The target is a phosphotransferase from Komagataeibacter.

Target sequence: MLSRADIEARMPHAGASCLLERVIAHDVQTIHCTTRAHLDPANPLRRNGRLDMVCGVEIGMQAAALHGGLHMQTGGPRIGYLTTLRHVSLAPGRLDQPQWGTLQVRATCEQADEQGMRYHFSVESEAGTVLVTGHGFVVLQPQEQQP

Starting minibinder sequence: HLPPVYRLNIEFSNGEVVTIELFEIGPGVYLIVVTKFDADGKEIPLPSPEEREAYKDLFQHIEDLI

The predicted pose of the binder on its target:
């Protein structure tokens, strides 16, 4: 279980740009986070007072990035590029609804090698309504090599 | 036409695709172009200006993701 401070220490995002609040559980393949960032007026993805459902993709991919930092490298952070999102499904409506409650964010590493990772992610309401799902493909740059 | 410096494809479960491309159109000057395609690969309009801006915002935050 990781607190907000623990999350911020492991990610480039800080303050309102960090969209995850707590890690509930994680292992070598999966991570489960929670957040209420969809209700935060300071959320940087909010535009004209609303937060569109597609913004849940960023929340899901932050969970994937956090998992990758915890489990997929032994040194410092590596630069990765999200190149493709596949099978993205969005529920109708807006993400910034109080009835969603505390969002349940899950990411599963489906494949990983020296070139990159593939993650499945989901964002669900507290009650279990599926709001966002998809697969993200991340390509990694080498940061440092030990000969 | 100039090639983009970065491209992200978002493929939806209904077969639609949104492509977000970053172009450098001058020194330090960037343009983000959002294009939508139907399941047959035909370009179609985005449903609203709000949706276009949501994709631009998503793209800008993804570069900080990892």
């Amino acid at each position: 279980m990781l607190s907000r401070a623990d999350i911020e220490a492991r990610m480039p995002h800080a303050g309102a740009s960090c969209l995850l609040e707590r890690v509930i559980a994680h292992d070598v393949q999966t991570i489960h986070c929670t957040t209420r960032a969809h209700l935060d007026p300071a959320n940087p993805l909010r535009r004209n007072g609303r937060l569109d459902m597609v913004c849940g993709v960023e929340i899901g991919m932050q969970a994937a990035a956090l998992h990758g930092g915890l489990h997929m490298q032994t040194g410092g952070p590596r630069i990765g590029y999200l190149t493709t999102l596949r099978h993205v499904s969005l529920a109708p409506g807006r993400l910034d609804q109080p009835q969603w409650g505390t969002l349940q964010v899950r990411a599963t590493c489906e494949q990983a090698d020296e070139q990159g990772m593939r993650y499945h992610f989901s964002v669900e309401s507290e009650a279990g309504t599926v709001l966002v799902t998809g697969h993200g493909f991340v390509v990694l740059q080498p940061q440092e090599q030990q000969p | 036409h100039l090639p983009p410096v970065y491209r992200l494809n978002i493929e939806f479960s209904n077969g639609e695709v949104v492509t977000i491309e970053l172009f450098e159109i001058g020194p330090g000057v960037y343009l983000i172009v959002v294009t939508k395609f139907d399941a047959d690969g035909k370009e179609i309009p985005l449903p609203s200006p709000e949706e276009r801006e949501a994709y631009k915002d998503l793209f800008q935050h993804i570069e900080d993701l990892i």

All structures and effects on binding described here are computational predictions, not measurements.

## Step 1: Glu51 to His and Asp64 to Asn

Two acidic residues on the binder's helix changed together: Glu51, which had no steady contact with the target, became His, and Asp64, which rested against target His13, became Asn. Predicted binding was essentially unchanged, so the starting design remained the parent. His51 found no partner either, and Asn64 only grazed target Pro12 and His13. Neither negative charge seemed to matter much.

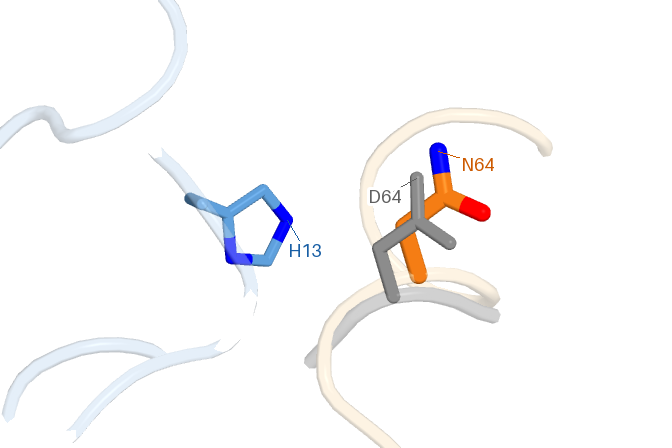
Binder Asp64 to Asn beside target His13, with the old side chain in gray, the new one in orange and the target residue in blue. These views use one predicted model apiece and draw its polar contacts as dashes; a bond that most other predictions lack is treated as absent in the text.

## Step 2: Phe12 to Val

Phe12, on the binder's first strand, lay against target Val88 and Leu90. Its mutation to Val was predicted to impair binding and was dropped. The variant could not be placed reliably on the target, but valine was probably too short to cover the hydrophobic patch that the ring had reached.

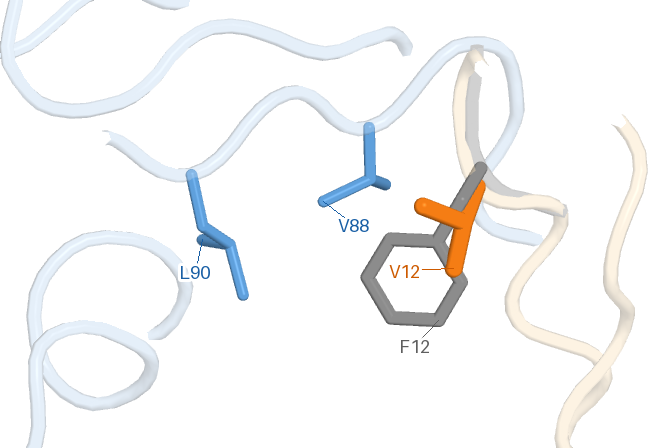
Binder Phe12 to Val, with target Val88 and Leu90.

## Step 3: Glu53 to Arg

The mutation of binder Glu53 to Arg reversed the charge of a helix residue that lay against target Arg47 and formed a salt bridge with it. Modelled binding hardly moved, and the parent stayed. Arg53 still leaned on target Arg47, despite the like charges. The salt bridge was presumably worth little, as is common where water can screen flexible side chains.

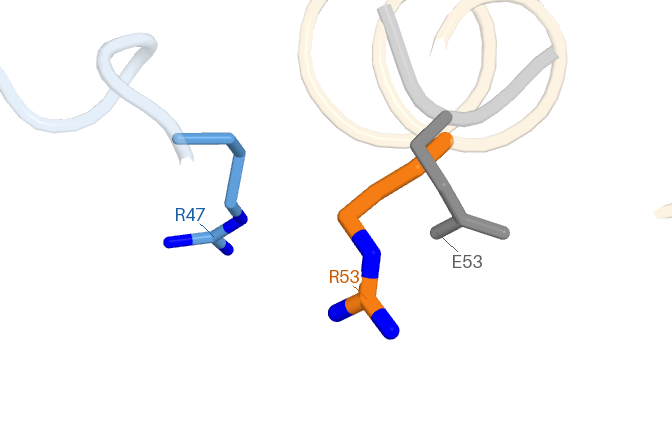
Binder Glu53 to Arg, next to target Arg47.

## Step 4: Leu8 to Phe and Leu58 to Gln

Binder Leu8, which sat along the target strand from Leu82 to Leu85, became Phe, while binder Leu58, which met Val57 and Glu58 on a target helix, became Gln. Together they were predicted to impair binding severely, and neither was kept. No dependable pose emerged. The ring may have crowded the strand, or the amide may have spoiled a nonpolar contact, but the pair did not separate these possibilities.

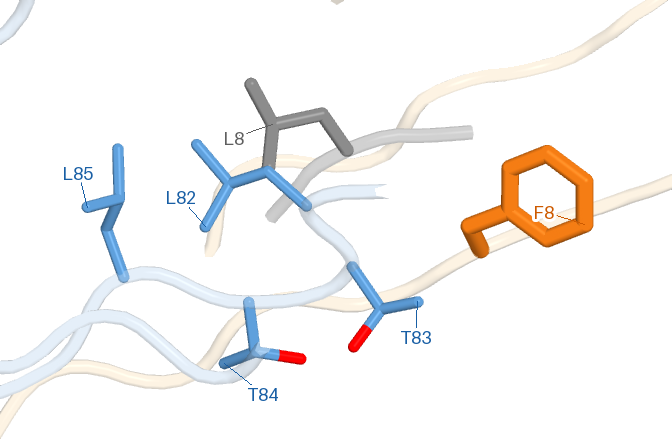
Binder Leu8 to Phe, laid onto the parent's pose, with target Leu82, Thr83, Thr84 and Leu85.

## Step 5: Leu58 to Asn

Binder Leu58, the neighbor of target Val57 and Glu58, was next mutated alone, to Asn. This impaired predicted binding, so leucine stayed. Asn58 made only glancing contact with target Leu45, Val54, Cys55 and Glu58. Elsewhere, binder His61 lost target Pro44, while binder Asp64 and Ile66 picked up target Pro12 and Met117, respectively. Those gains apparently could not make up for replacing a well-seated hydrophobic side chain with a polar one.

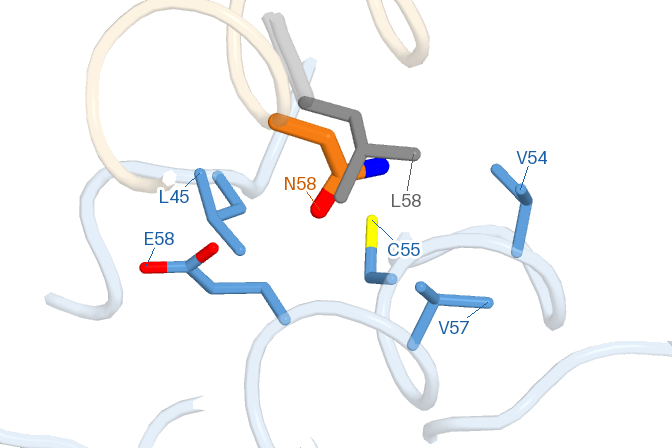
Binder Leu58 to Asn, among target Leu45, Val54, Cys55, Val57 and Glu58.

## Step 6: Leu58 to His

The same binder leucine, set against target Val57 and Glu58, was changed to His. The prediction was for impaired binding, and the parent was retained. With no trustworthy pose, the new contacts were unknown. Asparagine and histidine differ in size and shape but are both polar, which suggested that this site preferred an aliphatic side chain.

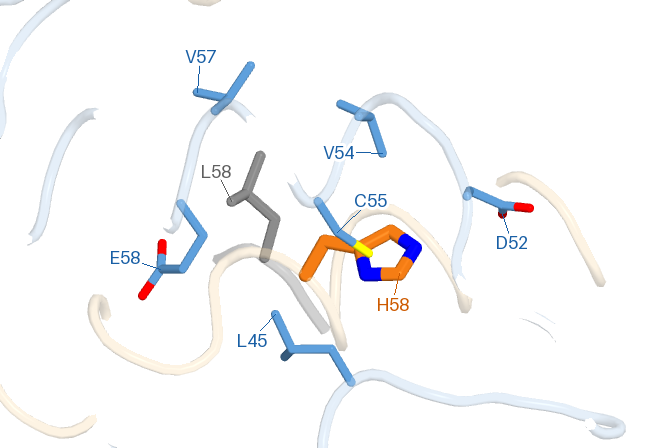
Binder Leu58 to His, with target Leu45, Asp52, Val54, Cys55, Val57 and Glu58.

## Step 7: Ile10 to Tyr

On the binder's strand, Ile10 nestled against target Leu85 and Val88. Replacing it with Tyr was expected to impair binding, and the mutation was set aside. The complex was too uncertain to read contacts from. A rigid ring with a hydroxyl at its tip may have been hard to fit between those aliphatic target residues.

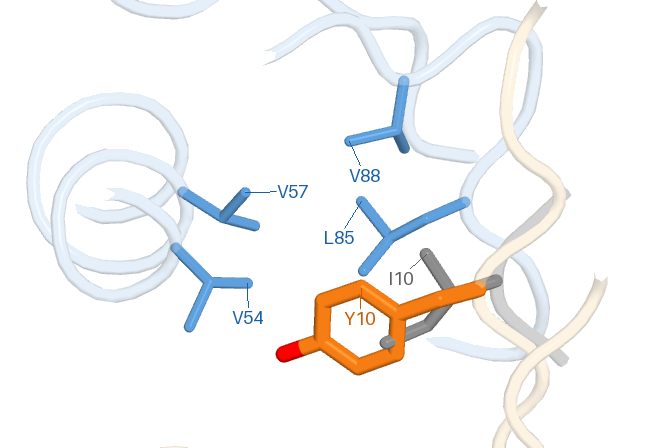
Binder Ile10 to Tyr, near target Val54, Val57, Leu85 and Val88.

## Step 8: Asp64 to Phe and Ile66 to Gln

At the binder's C-terminal end, Asp64, which touched target His13, became Phe, and Ile66, which touched target Gly80 and Val138, became Gln. The pair was computed to be roughly neutral for binding and was not carried forward. Phe64 merely brushed target Gly80, Gln66 skimmed target Pro12 and Ile79, and binder Leu65 lost target Ala65. That looser contacts cost so little suggested the original residues had contributed only modestly.

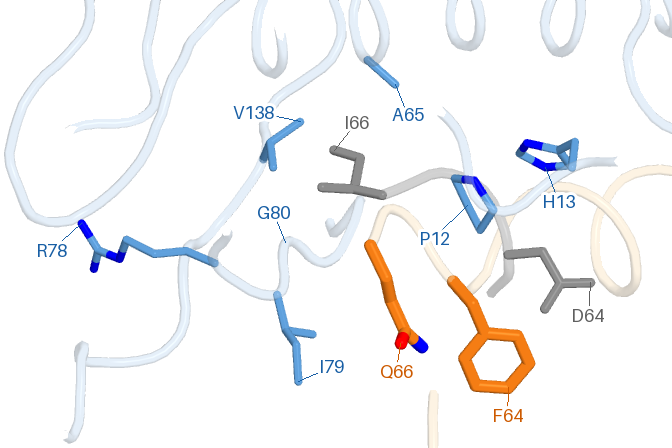
Binder Asp64 to Phe and Ile66 to Gln, with target residues including Pro12, His13, Ile79, Gly80 and Val138.

## Step 9: Leu8 to Tyr and Ile10 to Asn

Two residues on one face of the binder's strand were mutated, Leu8 to Tyr and Ile10 to Asn. Between them they had covered target Leu82 through Leu85, as well as Val88. Predicted binding was greatly impaired, and both were discarded. The variant had no convincing pose. Extra bulk at position 8, polarity at position 10, or both could have disrupted this hydrophobic face.

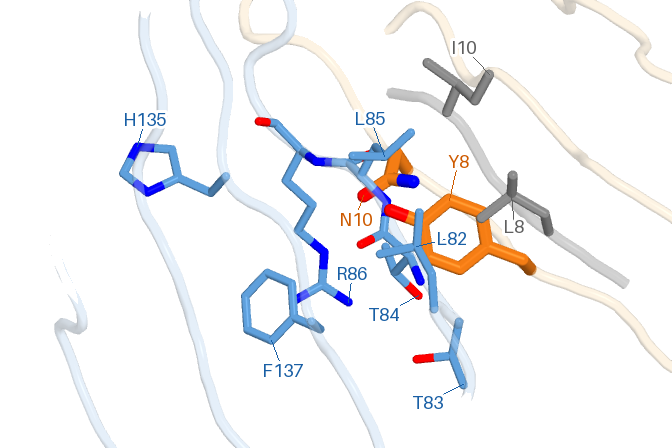
Binder Leu8 to Tyr and Ile10 to Asn, laid onto the parent's pose, with target Leu82 through Arg86, His135 and Phe137.

## Step 10: Tyr6 to His

Binder Tyr6, which hydrogen-bonded to the backbone of target Leu82, became His. This made no appreciable difference to modelled binding, and tyrosine stayed. His6 rested on target Tyr81 instead, while binder Ile62 gained target Glu58 and binder Ala54 lost target Asp52. The hydrogen bond was probably either dispensable or offset by the new packing.

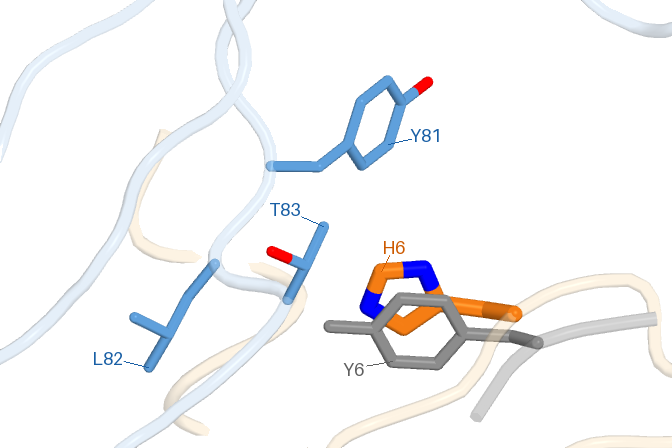
Binder Tyr6 to His, beside target Tyr81, Leu82 and Thr83.

## Step 11: Ile10 to Met and Phe12 to Tyr

Binder Ile10, against target Leu85 and Val88, became Met, and binder Phe12, against target Val88 and Leu90, became Tyr. Binding was predicted to hold level, and the parent was unchanged. Met10 kept only Leu85, Tyr12 preserved the old ring's contacts, and binder Leu65 lost target Ala65. The strand seemed to tolerate mutations that left position 10 nonpolar and position 12 aromatic.

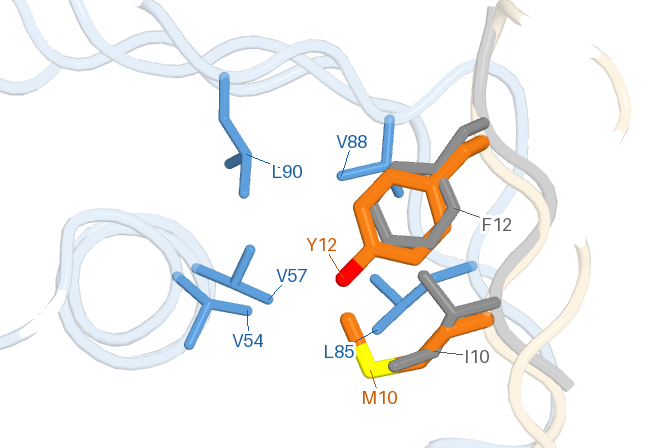
Binder Phe12 to Tyr and Ile10 to Met, with target Val54, Val57, Leu85, Val88 and Leu90.

## Step 12: Ile66 to Phe

The binder's terminal Ile66, in contact with target Gly80 and Val138, was mutated to Phe. This was predicted to improve binding, and the variant became the parent. Phe66 kept those contacts, reached target Met61, Ala64, Ala65 and Met117, and formed a backbone hydrogen bond with Gly80. Binder Ile62 also gained target Met61. The ring probably filled a hydrophobic pocket that isoleucine had hardly used, which would also explain why the earlier variant carrying glutamine lost so little.

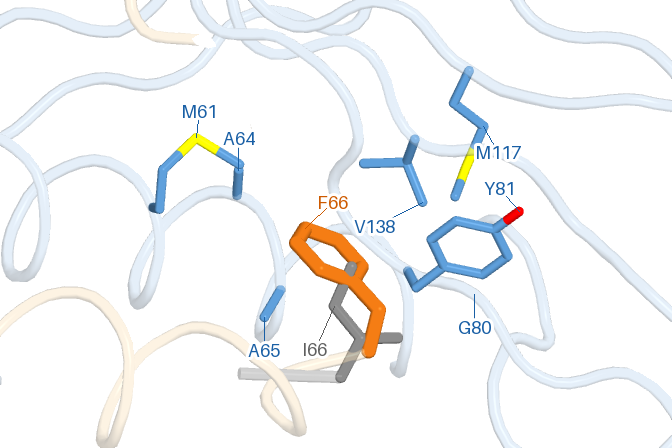
Binder Ile66 to Phe, among target Met61, Ala64, Ala65, Gly80, Tyr81, Met117 and Val138.

## Step 13: Asn9 to Lys and Ile62 to Leu

Binder Asn9, whose backbone paired with target Thr83 and Leu85, became Lys, and binder Ile62, which lay on target Met61 and Leu82, became Leu. Predicted binding improved, and both passed into the new parent.

Lys9 kept the backbone pairing and touched target Thr84, while Leu62 added target Glu58 to the old contacts. Binder Tyr6 settled against target Leu82, binder Phe12 reached target Val54, and binder Ser13 gained a hydrogen bond to the backbone of target Val88, although binder Leu58 lost target Val57. Strand and helix may both have seated more closely, but neither mutation could be credited alone.

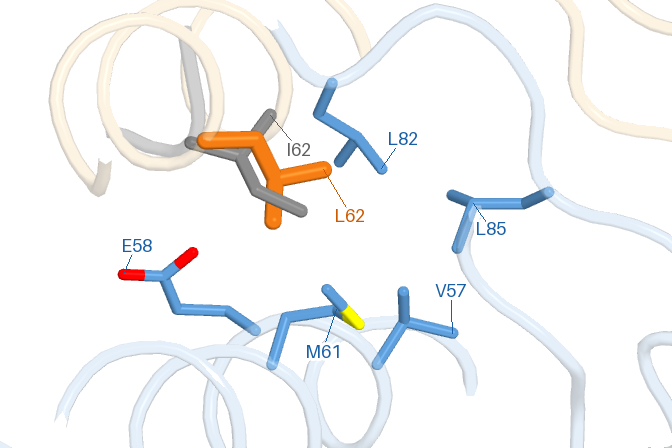
Binder Ile62 to Leu, with target Val57, Glu58, Met61, Leu82 and Leu85.

## Step 14: Glu53 to Ala

In this parent, binder Glu53 lay against target Arg47 without a salt bridge. Trimming it to Ala left computed binding about where it was, so glutamate was retained. Ala53 still touched target Arg47, and binder Tyr6 slipped off target Leu82. With acidic, basic and small residues all faring alike, this side chain appeared to matter little.

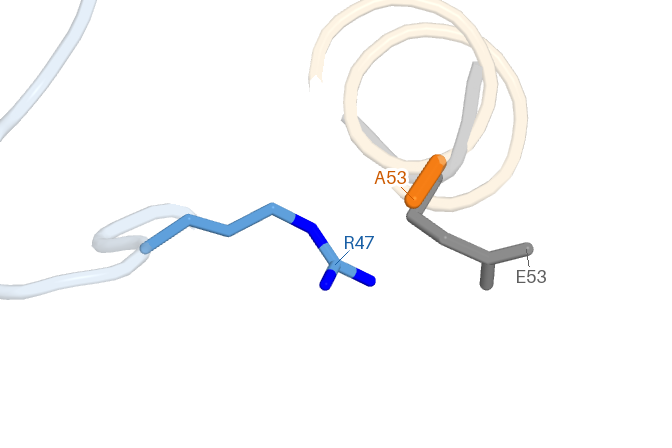
Binder Glu53 to Ala, beside target Arg47.

## Step 15: His61 to Tyr

Binder His61 sat against target Pro44, Leu45 and Glu58, with its backbone hydrogen-bonded to target His13. Its mutation to Tyr had no clear effect on predicted binding and was not adopted. Tyr61 preserved those interactions, added packing against target His13 and Ser17, and hydrogen-bonded to Ser17. The richer contacts did not explain the flat outcome.

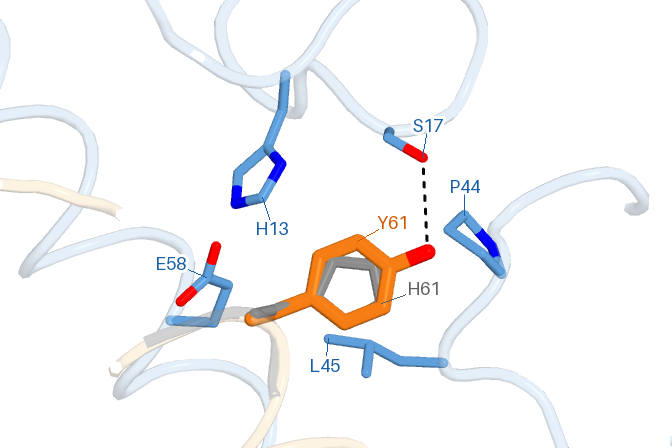
Binder His61 to Tyr, with target His13, Ser17, Pro44, Leu45 and Glu58.

## Step 16: Ala54 to Thr

Ala54, on the binder's helix, only just reached target Arg47 and Asp52. Changing it to Thr was predicted to improve binding, and this variant took over as the parent. Thr54 made fuller contact with target Asp52. The somewhat larger side chain likely closed a small gap between the helix and that target loop.

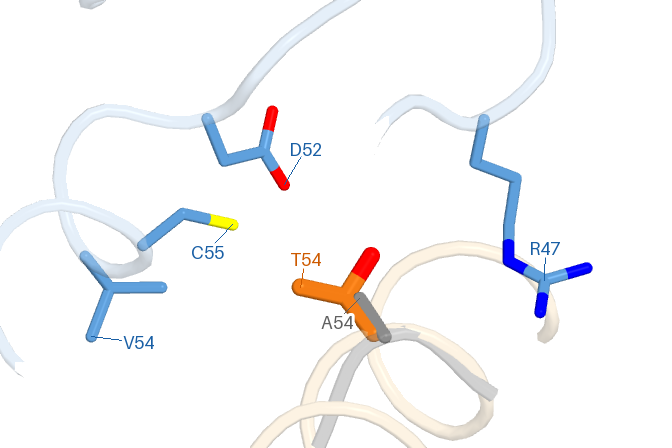
Binder Ala54 to Thr, near target Arg47, Asp52, Val54 and Cys55.

## Step 17: Glu11 to Asn and Phe12 to Glu

Binder Glu11 became Asn and Phe12 became Glu. Glu11 had paired through its backbone with target Leu85, His87 and Val88 and formed a salt bridge with target Arg86, while Phe12 had covered target Val54, Val88 and Leu90. A large impairment of binding was predicted, and the parent stood. No reliable pose was found. Putting a carboxylate on a hydrophobic patch was a plausible cause, though losing the salt bridge may have contributed.

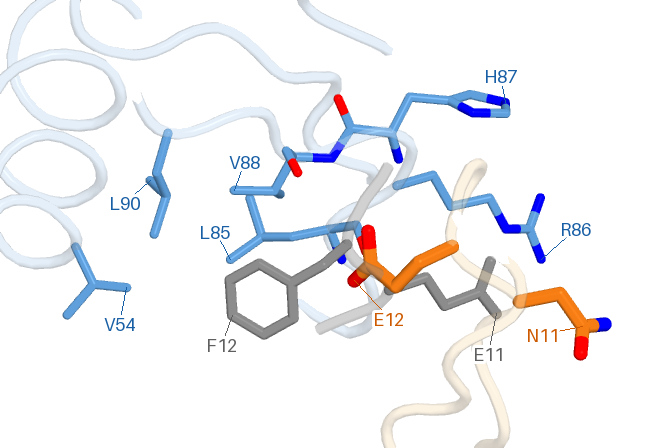
Binder Glu11 to Asn and Phe12 to Glu, laid onto the parent's pose, with target Val54, Leu85 through Val88, and Leu90.

## Step 18: Pro49 to Glu

Pro49, early in the binder's helix and without any lasting target contact, was mutated to Glu. Expected binding stayed much the same, and proline was kept. Glu49 did not engage the target either, so the position probably lay outside the interface.

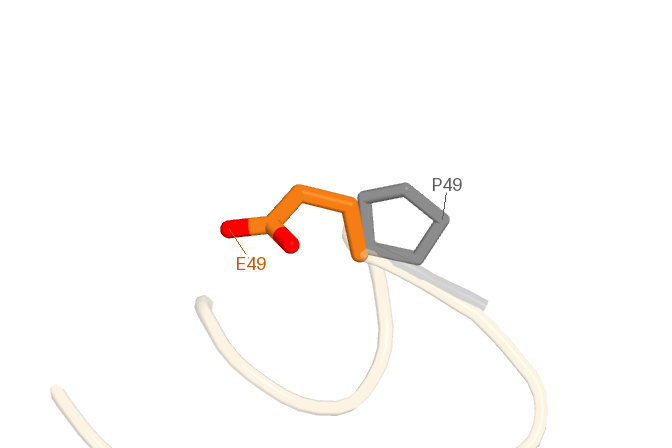
Binder Pro49 to Glu, with no target residue near enough to be drawn.

## What the predictions favor

The best design was the parent from step 16, carrying Asn9 to Lys, Ala54 to Thr, Ile62 to Leu and Ile66 to Phe. It was predicted to bind far better than the start, and its interface was modelled with confidence.

Final sequence: HLPPVYRLKIEFSNGEVVTIELFEIGPGVYLIVVTKFDADGKEIPLPSPEERETYKDLFQHLEDLF

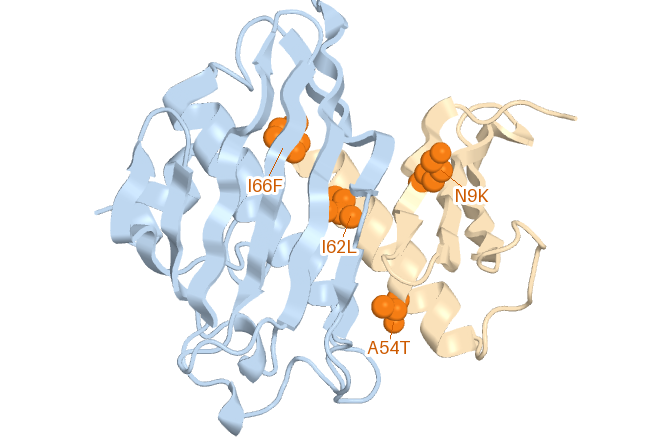
The whole final complex, with the target in pale blue, the binder in pale orange and the side chains that differ from the start as orange spheres.

The predictions favor a binder strand that pairs its backbone, through positions 9, 11 and 13, with the target stretch from Thr83 to Val88. On that binder strand they favor a hydrophobic face, with Leu at 8, Ile or Met at 10, and an aromatic ring at 12 over target Val88 and Leu90. Binder Glu11 adds a salt bridge to target Arg86, though neither it nor Leu8 was changed alone.

On the binder's helix, they favor Thr at 54 against target Asp52, Leu at 58 against the target helix, and Leu at 62, whose benefit was seen only together with Lys9. At the binder's C-terminus, they favor Phe at 66 in the pocket around target Met61, Met117 and Val138.

Binder positions 6, 49, 51, 53, 61 and 64 tolerated the mutations tried, with no predicted gain. The changes to avoid are a polar residue at 58, a small side chain at 12 and tyrosine at 10. On the evidence of paired mutations only, the predictions also disfavor aromatic rings at 8, asparagine at 10 and a negative charge at 12.